Nanobody variants against a Txe/YoeB family toxin

A loop histidine stood out in the binding site, lying against both the framework and CDR3 of the starting nanobody. It belonged to the target, a bacterial addiction module toxin of the Txe/YoeB family. All structures here were computed, and each change in binding reflects how a predictive model rated the interface, not a measurement.

Target sequence: MEVAFTDDAKVDLNYWKDHNNPKIKERISQLILSIRQHPFKGIGKPEPLKHNLSGMWSRRIDSGNRLVYEVSKERITIHGLRGHYKKR

Starting nanobody: QVQLVESGGGLVQAGGSLRLSCAASGYSGTLLGMGWYRQAPGKERELVAGINLESGAAYYADSVKGRFTISRDNAKNTVYLQMNSLKPEDTAVYYCAALFLREYNYQYWGQGTQVTVSS

Backbone model:
Amino acid sequence: MEVAFTDDAKVDLNYWKDHNNPKIKERISQLILSIRQHPFKGIGKPEPLKHNLSGMWSRRIDSGNRLVYEVSKERITIHGLRGHYKKR
Amino acid sequence: QVQLVESGGGLVQAGGSLRLSCAASGYSGTLLGMGWYRQAPGKERELVAGINLESGAAYYADSVKGRFTISRDNAKNTVYLQMNSLKPEDTAVYYCAALFLREYNYQYWGQGTQVTVSS
């Protein structure tokens, strides 16, 4: 199953590279491997996004960050790798 | 400031049709999707239909599948809900909602538009 990154996701990857956080980089790698093996099960508490945007899911990177991805027939698209739920 | 403006609600007889519109403005982040929720008196707000604004993929609640169609006009940042074969059970206030990449659990809502289906 192919994995692609949006421009927003590439910006997030560069952010983590620039901040040199080895735990987060390793976690992201583990999450992507898990998603490739089974898009809807695995580590990081896979959940569909609350607005049910048809194939949009999240995995937990840490308390402050989520990996947001989309599942289609033959492709996984990573939309974001930084940021989390916002409360008012 | 994010604004969602709904229009197209009204009174219609059972079996009739309505088309709702929602225009989004005042945002700067990545808009992942838009959707329609509805809330009938005494009931919880429920998701009716959603659309992924990057891919165009749509989701429908089982209760409306085959009768409602969500679509988008990216040039106008507008989504539409075509509601056909309306039933009295579809009577509700319909709310447009928007989802942004960094705020995917935060719901931005319109003011709502009343849809009333008489038997």
């Amino acid at each position: 199953m192919e994995v692609a990154f949006t421009d927003d996701a590439k910006v997030d990857l560069n952010y983590w590279k620039d901040h040199n956080n080895p735990k987060i980089k390793e976690r992201i790698s583990q999450l992507i491997l898990s998603i490739r093996q089974h898009p809807f099960k695995g580590i990081g508490k896979p959940e569909p996004l609350k607005h049910n945007l048809s194939g949009m899911w999240s995995r937990r990177i840490d308390s402050g960050n989520r990996l947001v991805y989309e599942v289609s027939k033959e492709r996984i698209t990573i939309h974001g790798l930084r940021g989390h739920y916002k409360k008012r | 400031q994010v604004q969602l403006v709904e229009s197209g609600g009204g009174l219609v007889q059972a079996g009739g049709s309505l088309r709702l519109s929602c225009a989004a403005s005042g945002y700067s982040g990545t808009l992942l999707g838009m959707g329609w929720y509805r809330q009938a008196p005494g009931k919880e707000r429920e998701l009716v239909a959603g659309i992924n604004l990057e891919s165009g993929a749509a989701y429908y609640a089982d209760s409306v599948k085959g009768r409602f169609t969500i679509s988008r006009d990216n040039a106008k940042n507008t989504v539409y809900l075509q509601m056909n074969s309306l039933k009295p059970e579809d009577t509700a206030v319909y709310y447009c909602a928007a989802l942004f990449l960094r705020e995917y659990n935060y719901q931005y809502w319109g003011q709502g538009t009343q849809v009333t289906v008489s038997s």

Residues are numbered sequentially along each chain, not by an antibody scheme. At the start, framework Tyr37 and Leu47 and CDR3 Gln107 met that histidine, target His51. CDR2 faced target Glu70 and His79, while CDR3 stretched from target Leu49 and Leu53 to the helix bearing target Asp8 and Asp12.

1. With Ala57Asn in CDR2 and Leu101Tyr in CDR3, the nanobody was predicted to bind more weakly than the starting design. Ala57 had only grazed target Ser54, whereas Leu101 had rested against target Asp8, Val68 and His79. The variant could not be placed reliably on the toxin. A tyrosine ring may have been too bulky for the leucine's site, but the two replacements were not separated. The starting design remained the current lead.

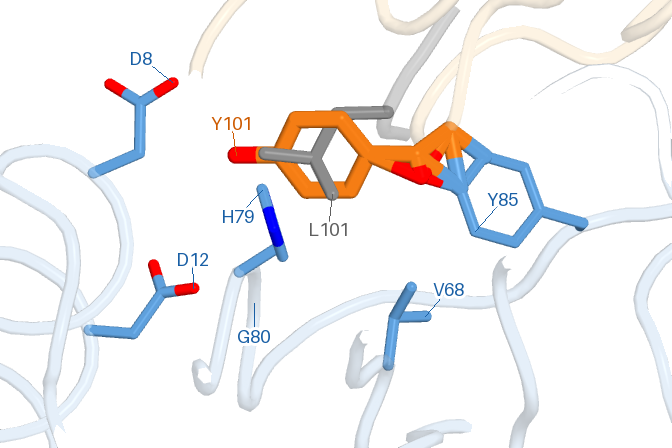
Leu101Tyr, with the old side chain in gray, the new one in orange and target residues, including Asp8, Val68 and His79, in blue. Only one of the repeated predictions is pictured each time, with dashes for its possible hydrogen bonds; only those that persist from model to model count as bonds in the text.

2. With Asn52Ser in CDR2 and Tyr106Lys in CDR3, the nanobody was predicted to bind more tightly. Serine kept the asparagine's hydrogen bond to target Glu70, while Lys106 gave up the tyrosine's packing against target Arg88 and only brushed target Tyr85. Binder Ile51 and Tyr59 gained hydrogen bonds to the backbone of target Leu53 and Ser54, and binder Glu54 no longer sat near the like charge of target Glu70, although Tyr37 lost its hold on target His51. The smaller serine may have let CDR2 settle more comfortably, but neither replacement was tested alone. Both were carried forward.

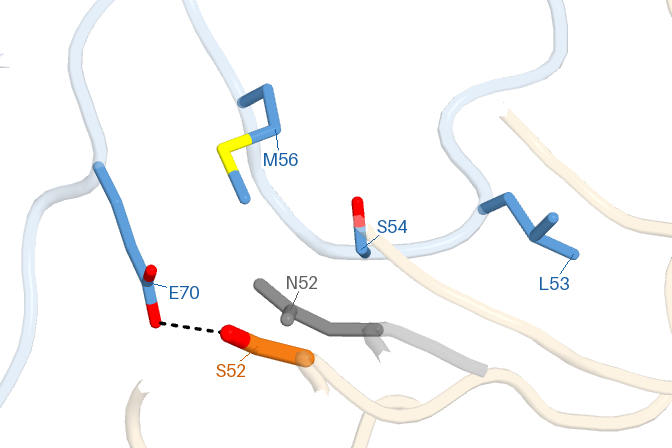
Asn52Ser beside target Leu53, Ser54, Met56 and Glu70.

3. Combining Tyr59Met in CDR2 with Leu101Lys in CDR3 gave much weaker predicted binding than that of the current lead. Tyr59 had lain against target Ser54 and Gly55, bonding to the backbone of the former, and Leu101 against target Asp8 and His79. No dependable complex emerged to show new contacts. Burying a charge where leucine had sat could have been costly, even near an aspartate, though the loss of the tyrosine may also have mattered. Neither replacement was kept.

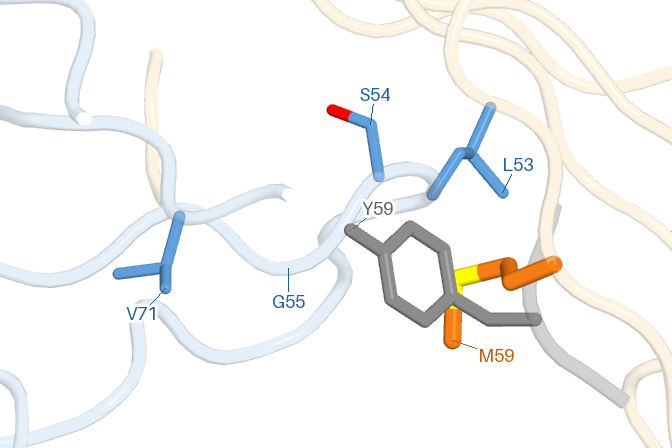
Tyr59Met with target Leu53, Ser54, Gly55 and Val71.

4. The Tyr59Arg variant was predicted to bind more tightly and became the current lead. Arginine still lay along target Ser54 and Gly55, but the tyrosine's hydrogen bond was gone, as was the backbone bond between binder Ile51 and target Leu53. These losses did not explain the gain. A long, flexible side chain with a polar tip may simply have suited this polar target loop better than a rigid ring.

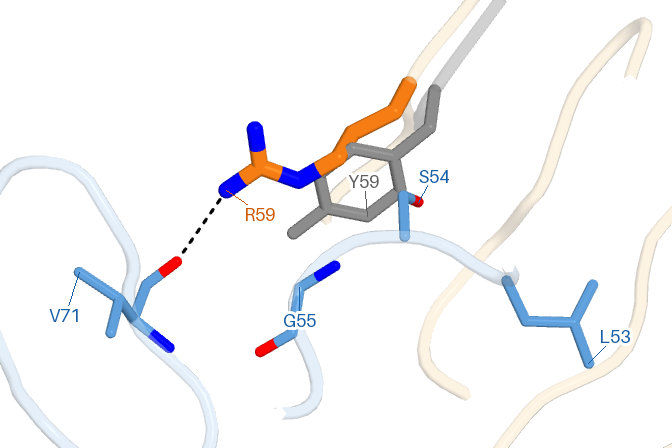
Tyr59Arg with target Leu53, Ser54, Gly55 and Val71.

5. Arg102Asp, in CDR3, produced a variant predicted to bind far more weakly. Arg102 had formed a salt bridge with target Asp12, and with aspartate there the model found no trustworthy binding arrangement. The reversal probably turned attraction into repulsion beside a helix that also carried target Asp8. Arginine was retained.

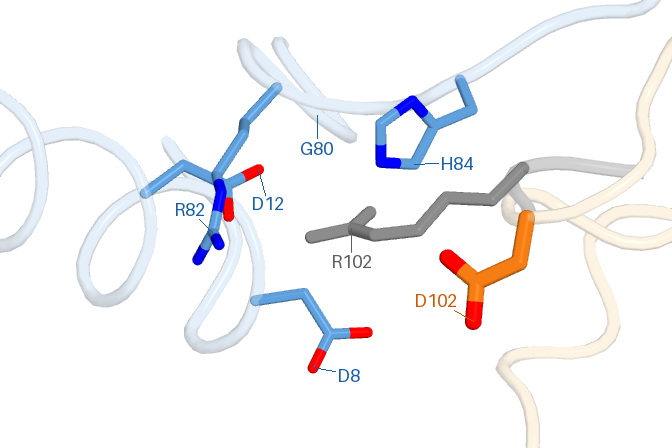
Arg102Asp among target Asp8, Asp12, Arg82 and His84.

6. Ser55Phe, in CDR2, weakened predicted binding and was set aside. The serine hydroxyl had been hydrogen-bonded to target Glu70. Phenylalanine leaned on target Thr77 instead, and binder Gln107 picked up contact with target Leu53. The added packing apparently did not make up for depriving a carboxylate of a polar partner.

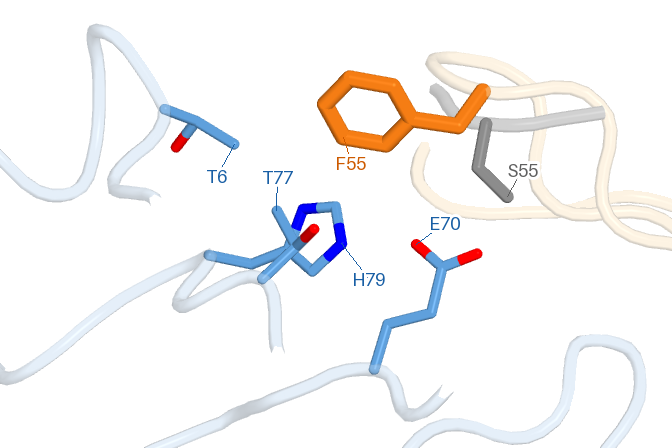
Ser55Phe near target Thr6, Glu70, Thr77 and His79.

7. At the same position, Ser55Tyr gave a variant predicted to bind more weakly than the current lead. Tyrosine spread over target Glu70, Ser72, Arg75 and Thr77 and hydrogen-bonded to the threonine, but did not reproduce the serine's bond to the glutamate. Together, the two aromatic variants suggested that a short, well-placed donor was worth more here than a broad contact surface. Ser55 stayed.

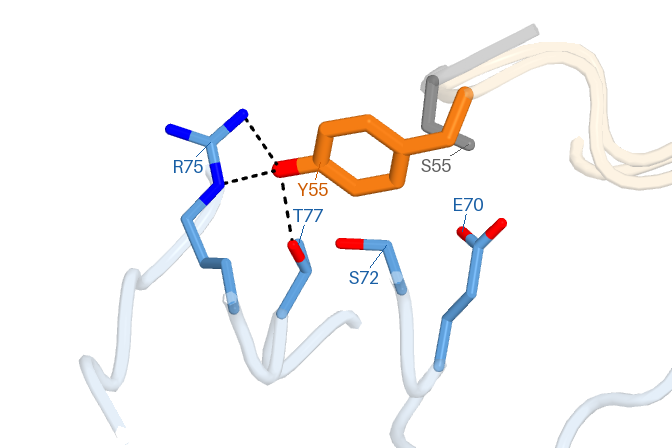
Ser55Tyr near target Glu70, Ser72, Arg75 and Thr77.

8. Gly35Val in CDR1 together with Ala98Ile in CDR3 left predicted binding essentially unchanged. Both original residues had just reached target Leu53. Val35 now pressed against it, while Ile98 made no consistent contact with the toxin. Binder Leu99 and Leu101 also gained packing against target His51 and Val68, respectively. The extra nonpolar bulk brought no evident net benefit, and the pair was not adopted.

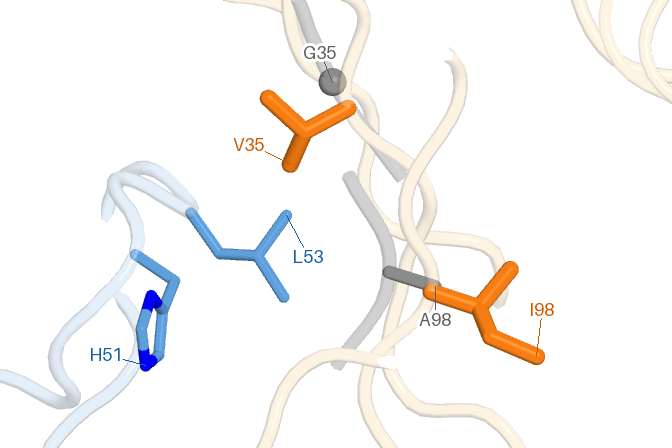
Gly35Val and Ala98Ile with target His51 and Leu53.

9. Gln107Leu, late in CDR3, produced a variant predicted to bind more tightly. Leucine sat against target His51 as glutamine had, plausibly offering the ring a better nonpolar surface with no amide to strip of water. Elsewhere in the loop, Leu101 gained packing against target Val68 and Gly80, and Arg102 gained a backbone hydrogen bond to target Tyr85. Leu107 entered the current lead.

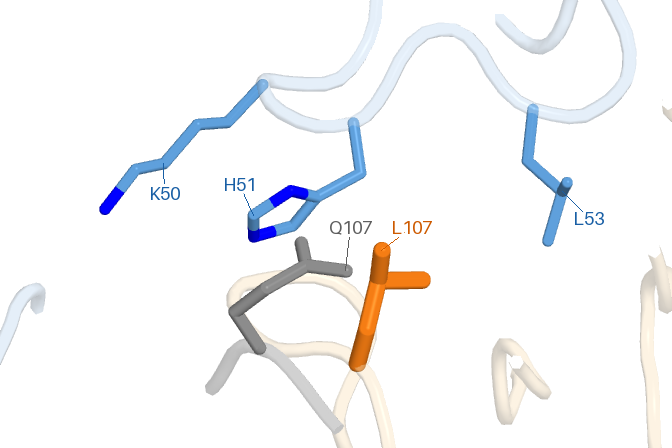
Gln107Leu beside target Lys50, His51 and Leu53.

10. Combining Gly50Thr in CDR2 with Lys106Gln in CDR3 gave weaker predicted binding. Threonine turned a glancing contact with target Leu53 into packing, and binder Leu99 and Leu107 also closed on that leucine. Position 106 only skimmed target His51 with either side chain. Arg102, however, lost both its backbone bond and its packing with target Tyr85. Crowding around the target leucine may have shifted CDR3, though removing the lysine's charge could also have contributed. Both replacements were dropped.

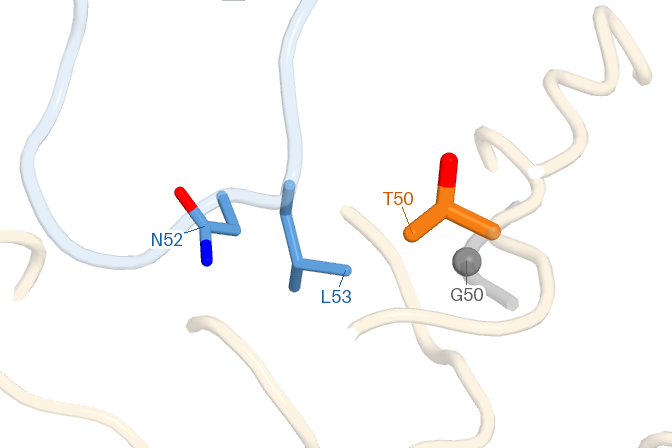
Gly50Thr beside target Asn52 and Leu53.

11. The variant carrying Leu99Gln and Asn105Gly, both in CDR3, was predicted to bind more tightly. Leu99 had made only faint contacts along the target loop from Leu49 to Met56, whereas glutamine formed a hydrogen bond to target Ser54. Gly105 kept the backbone bond to target His51 and exchanged the asparagine's contacts with target Tyr85 and Lys86 for a backbone-to-backbone bond with that tyrosine. Leu107 gained target Leu53, while binder Arg59, Arg102 and Tyr104 lost contacts with target Ser54, Tyr85 and His84, respectively. Glutamine may have matched a polar spot, and glycine may have let the main chains approach, but their shares were not separated. Both were carried forward.

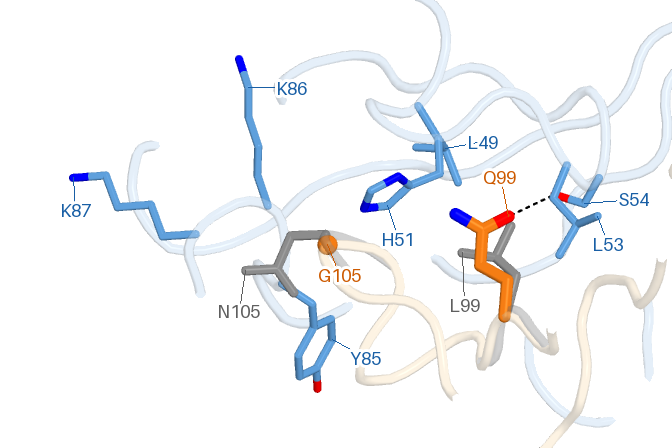
Leu99Gln and Asn105Gly with target residues including His51, Ser54, Tyr85 and Lys86.

12. After Leu32Ala in CDR1, the nanobody was predicted to bind more weakly. Leucine had spanned target Met56 and His79, but alanine reached only the methionine. Gln99 gained hydrogen bonds to the target backbone, while Arg59 lost one to target Asn52, and Arg102 and Gly105 lost contacts with target Tyr85. The larger side chain probably filled a space that helped seat the other loops. Leu32 was kept.

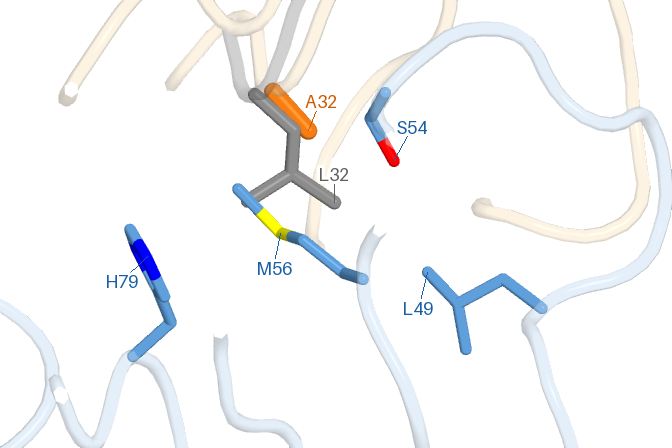
Leu32Ala among target Leu49, Ser54, Met56 and His79.

13. Ser52His, in CDR2, caused a large drop in predicted binding and was discarded. Histidine lay against target Met56 and Glu70 without the serine's hydrogen bond. Binder Ser55 also lost its bond to that glutamate, and Leu32 and Glu54 came away from target His79. The ring seemed to wedge this part of the interface open, which new contacts from Tyr37 and Gln99 did not offset.

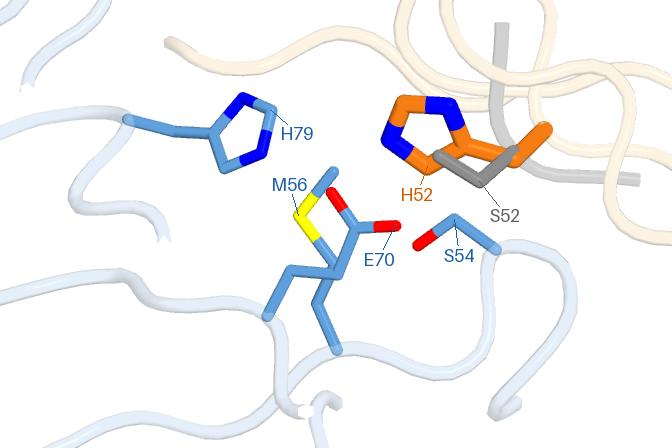
Ser52His among target Ser54, Met56, Glu70 and His79.

14. With Leu101Glu and Arg102Tyr, neighbors in CDR3, the variant was predicted to bind far more weakly. Leu101 had fitted against target Asp8, Val68 and His79, while Arg102 had paired with target Asp12, bonded to the backbone of target Arg82 and rested on target Tyr85. The new complex was too uncertain to interpret. Adding an acid and removing a base beside the target's aspartates was a likely cause, though the blame could not be divided. The current lead stood.

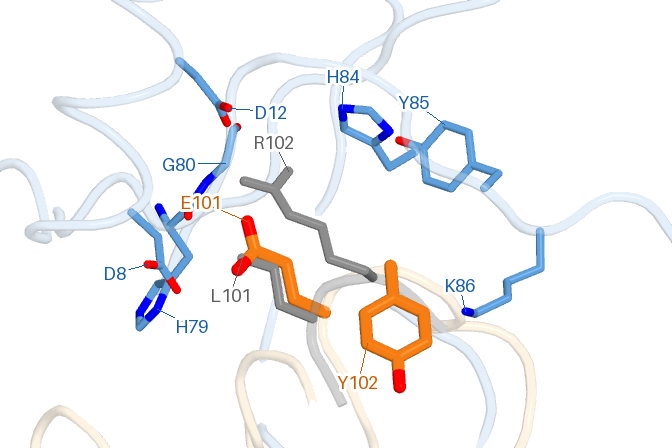
Leu101Glu and Arg102Tyr with target residues including Asp8, Asp12, His79 and Tyr85.

15. The Ser52Tyr variant was predicted to bind much more weakly than the current lead. Tyrosine hydrogen-bonded to the backbone of target Ser54 and Gly55 and lay against both, but it met target Glu70 without the serine's hydrogen bond. Arg102 and Gly105 also lost contacts with target Tyr85. As with histidine, a ring appeared too large for this CDR2 position, so serine remained.

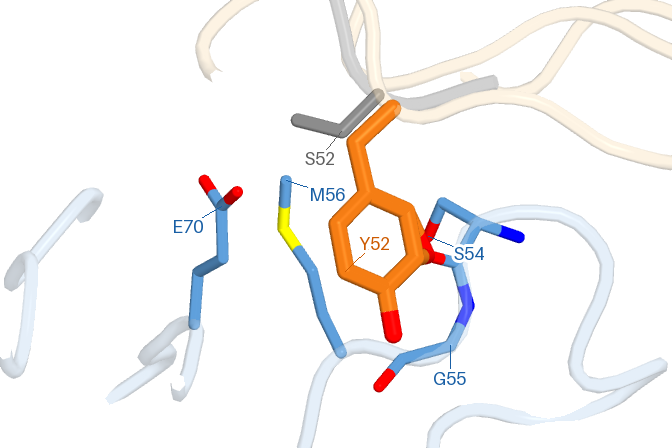
Ser52Tyr among target Ser54, Gly55, Met56 and Glu70.

16. Ile51Leu, in CDR2, gave a variant predicted to bind about as tightly as the current lead. Both isomers made only marginal contact with target Leu53, and binder Arg59 traded a hydrogen bond to target Asn52 for one to the backbone of target Ser54. A conservative change in such a peripheral side chain presumably had little to alter. Ile51 was retained.

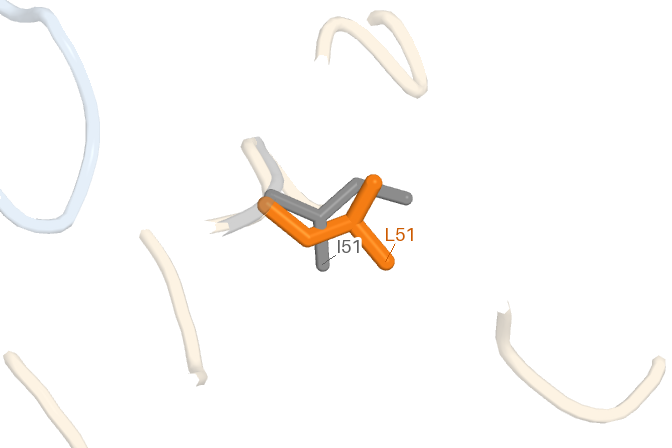
Ile51Leu, with no target residue close enough to be drawn.

The best design overall was variant 11, which carried Asn52Ser, Tyr59Arg, Leu99Gln, Asn105Gly, Tyr106Lys and Gln107Leu. It was predicted to bind far more tightly than the starting nanobody, and its interface was modelled with confidence.

Final nanobody: QVQLVESGGGLVQAGGSLRLSCAASGYSGTLLGMGWYRQAPGKERELVAGISLESGAARYADSVKGRFTISRDNAKNTVYLQMNSLKPEDTAVYYCAAQFLREYGKLYWGQGTQVTVSS

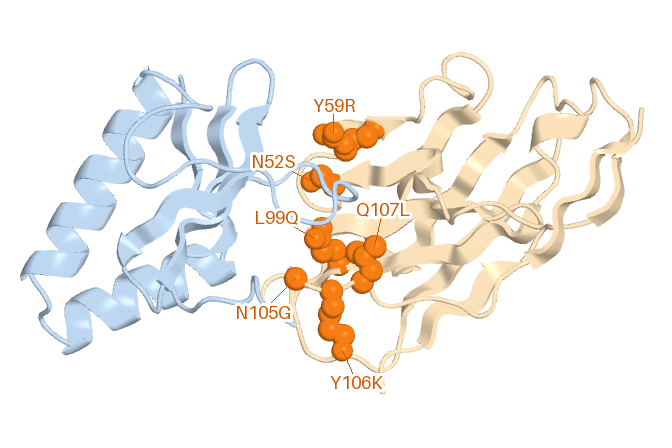
The whole final complex, with the target in pale blue, the binder in pale orange and the side chains that differ from the start as orange spheres.

In CDR3, the predictions favored a positive side chain at 102, where arginine paired with target Asp12, and leucines at 101, against target Asp8, Val68 and His79, and at 107, against target His51 and Leu53. They also favored Gln99 and Gly105 as a pair, bonding to target Ser54, His51 and Tyr85. The case for Leu101 rested only on double replacements. Binder Thr30, Leu47 and Tyr104 contributed contacts but were never varied.

In CDR1 and CDR2, the predictions favored small hydroxyl side chains at 52 and 55 for target Glu70, a leucine at 32 to span target Met56 and His79, and arginine at 59 along target Asn52 and Gly55. They disfavored rings at 52 or 55, shortening 32 to alanine, an acid at 102, and probably charged or aromatic residues at 101. Extra packing was a poor trade when it cost a hydrogen bond to target Glu70.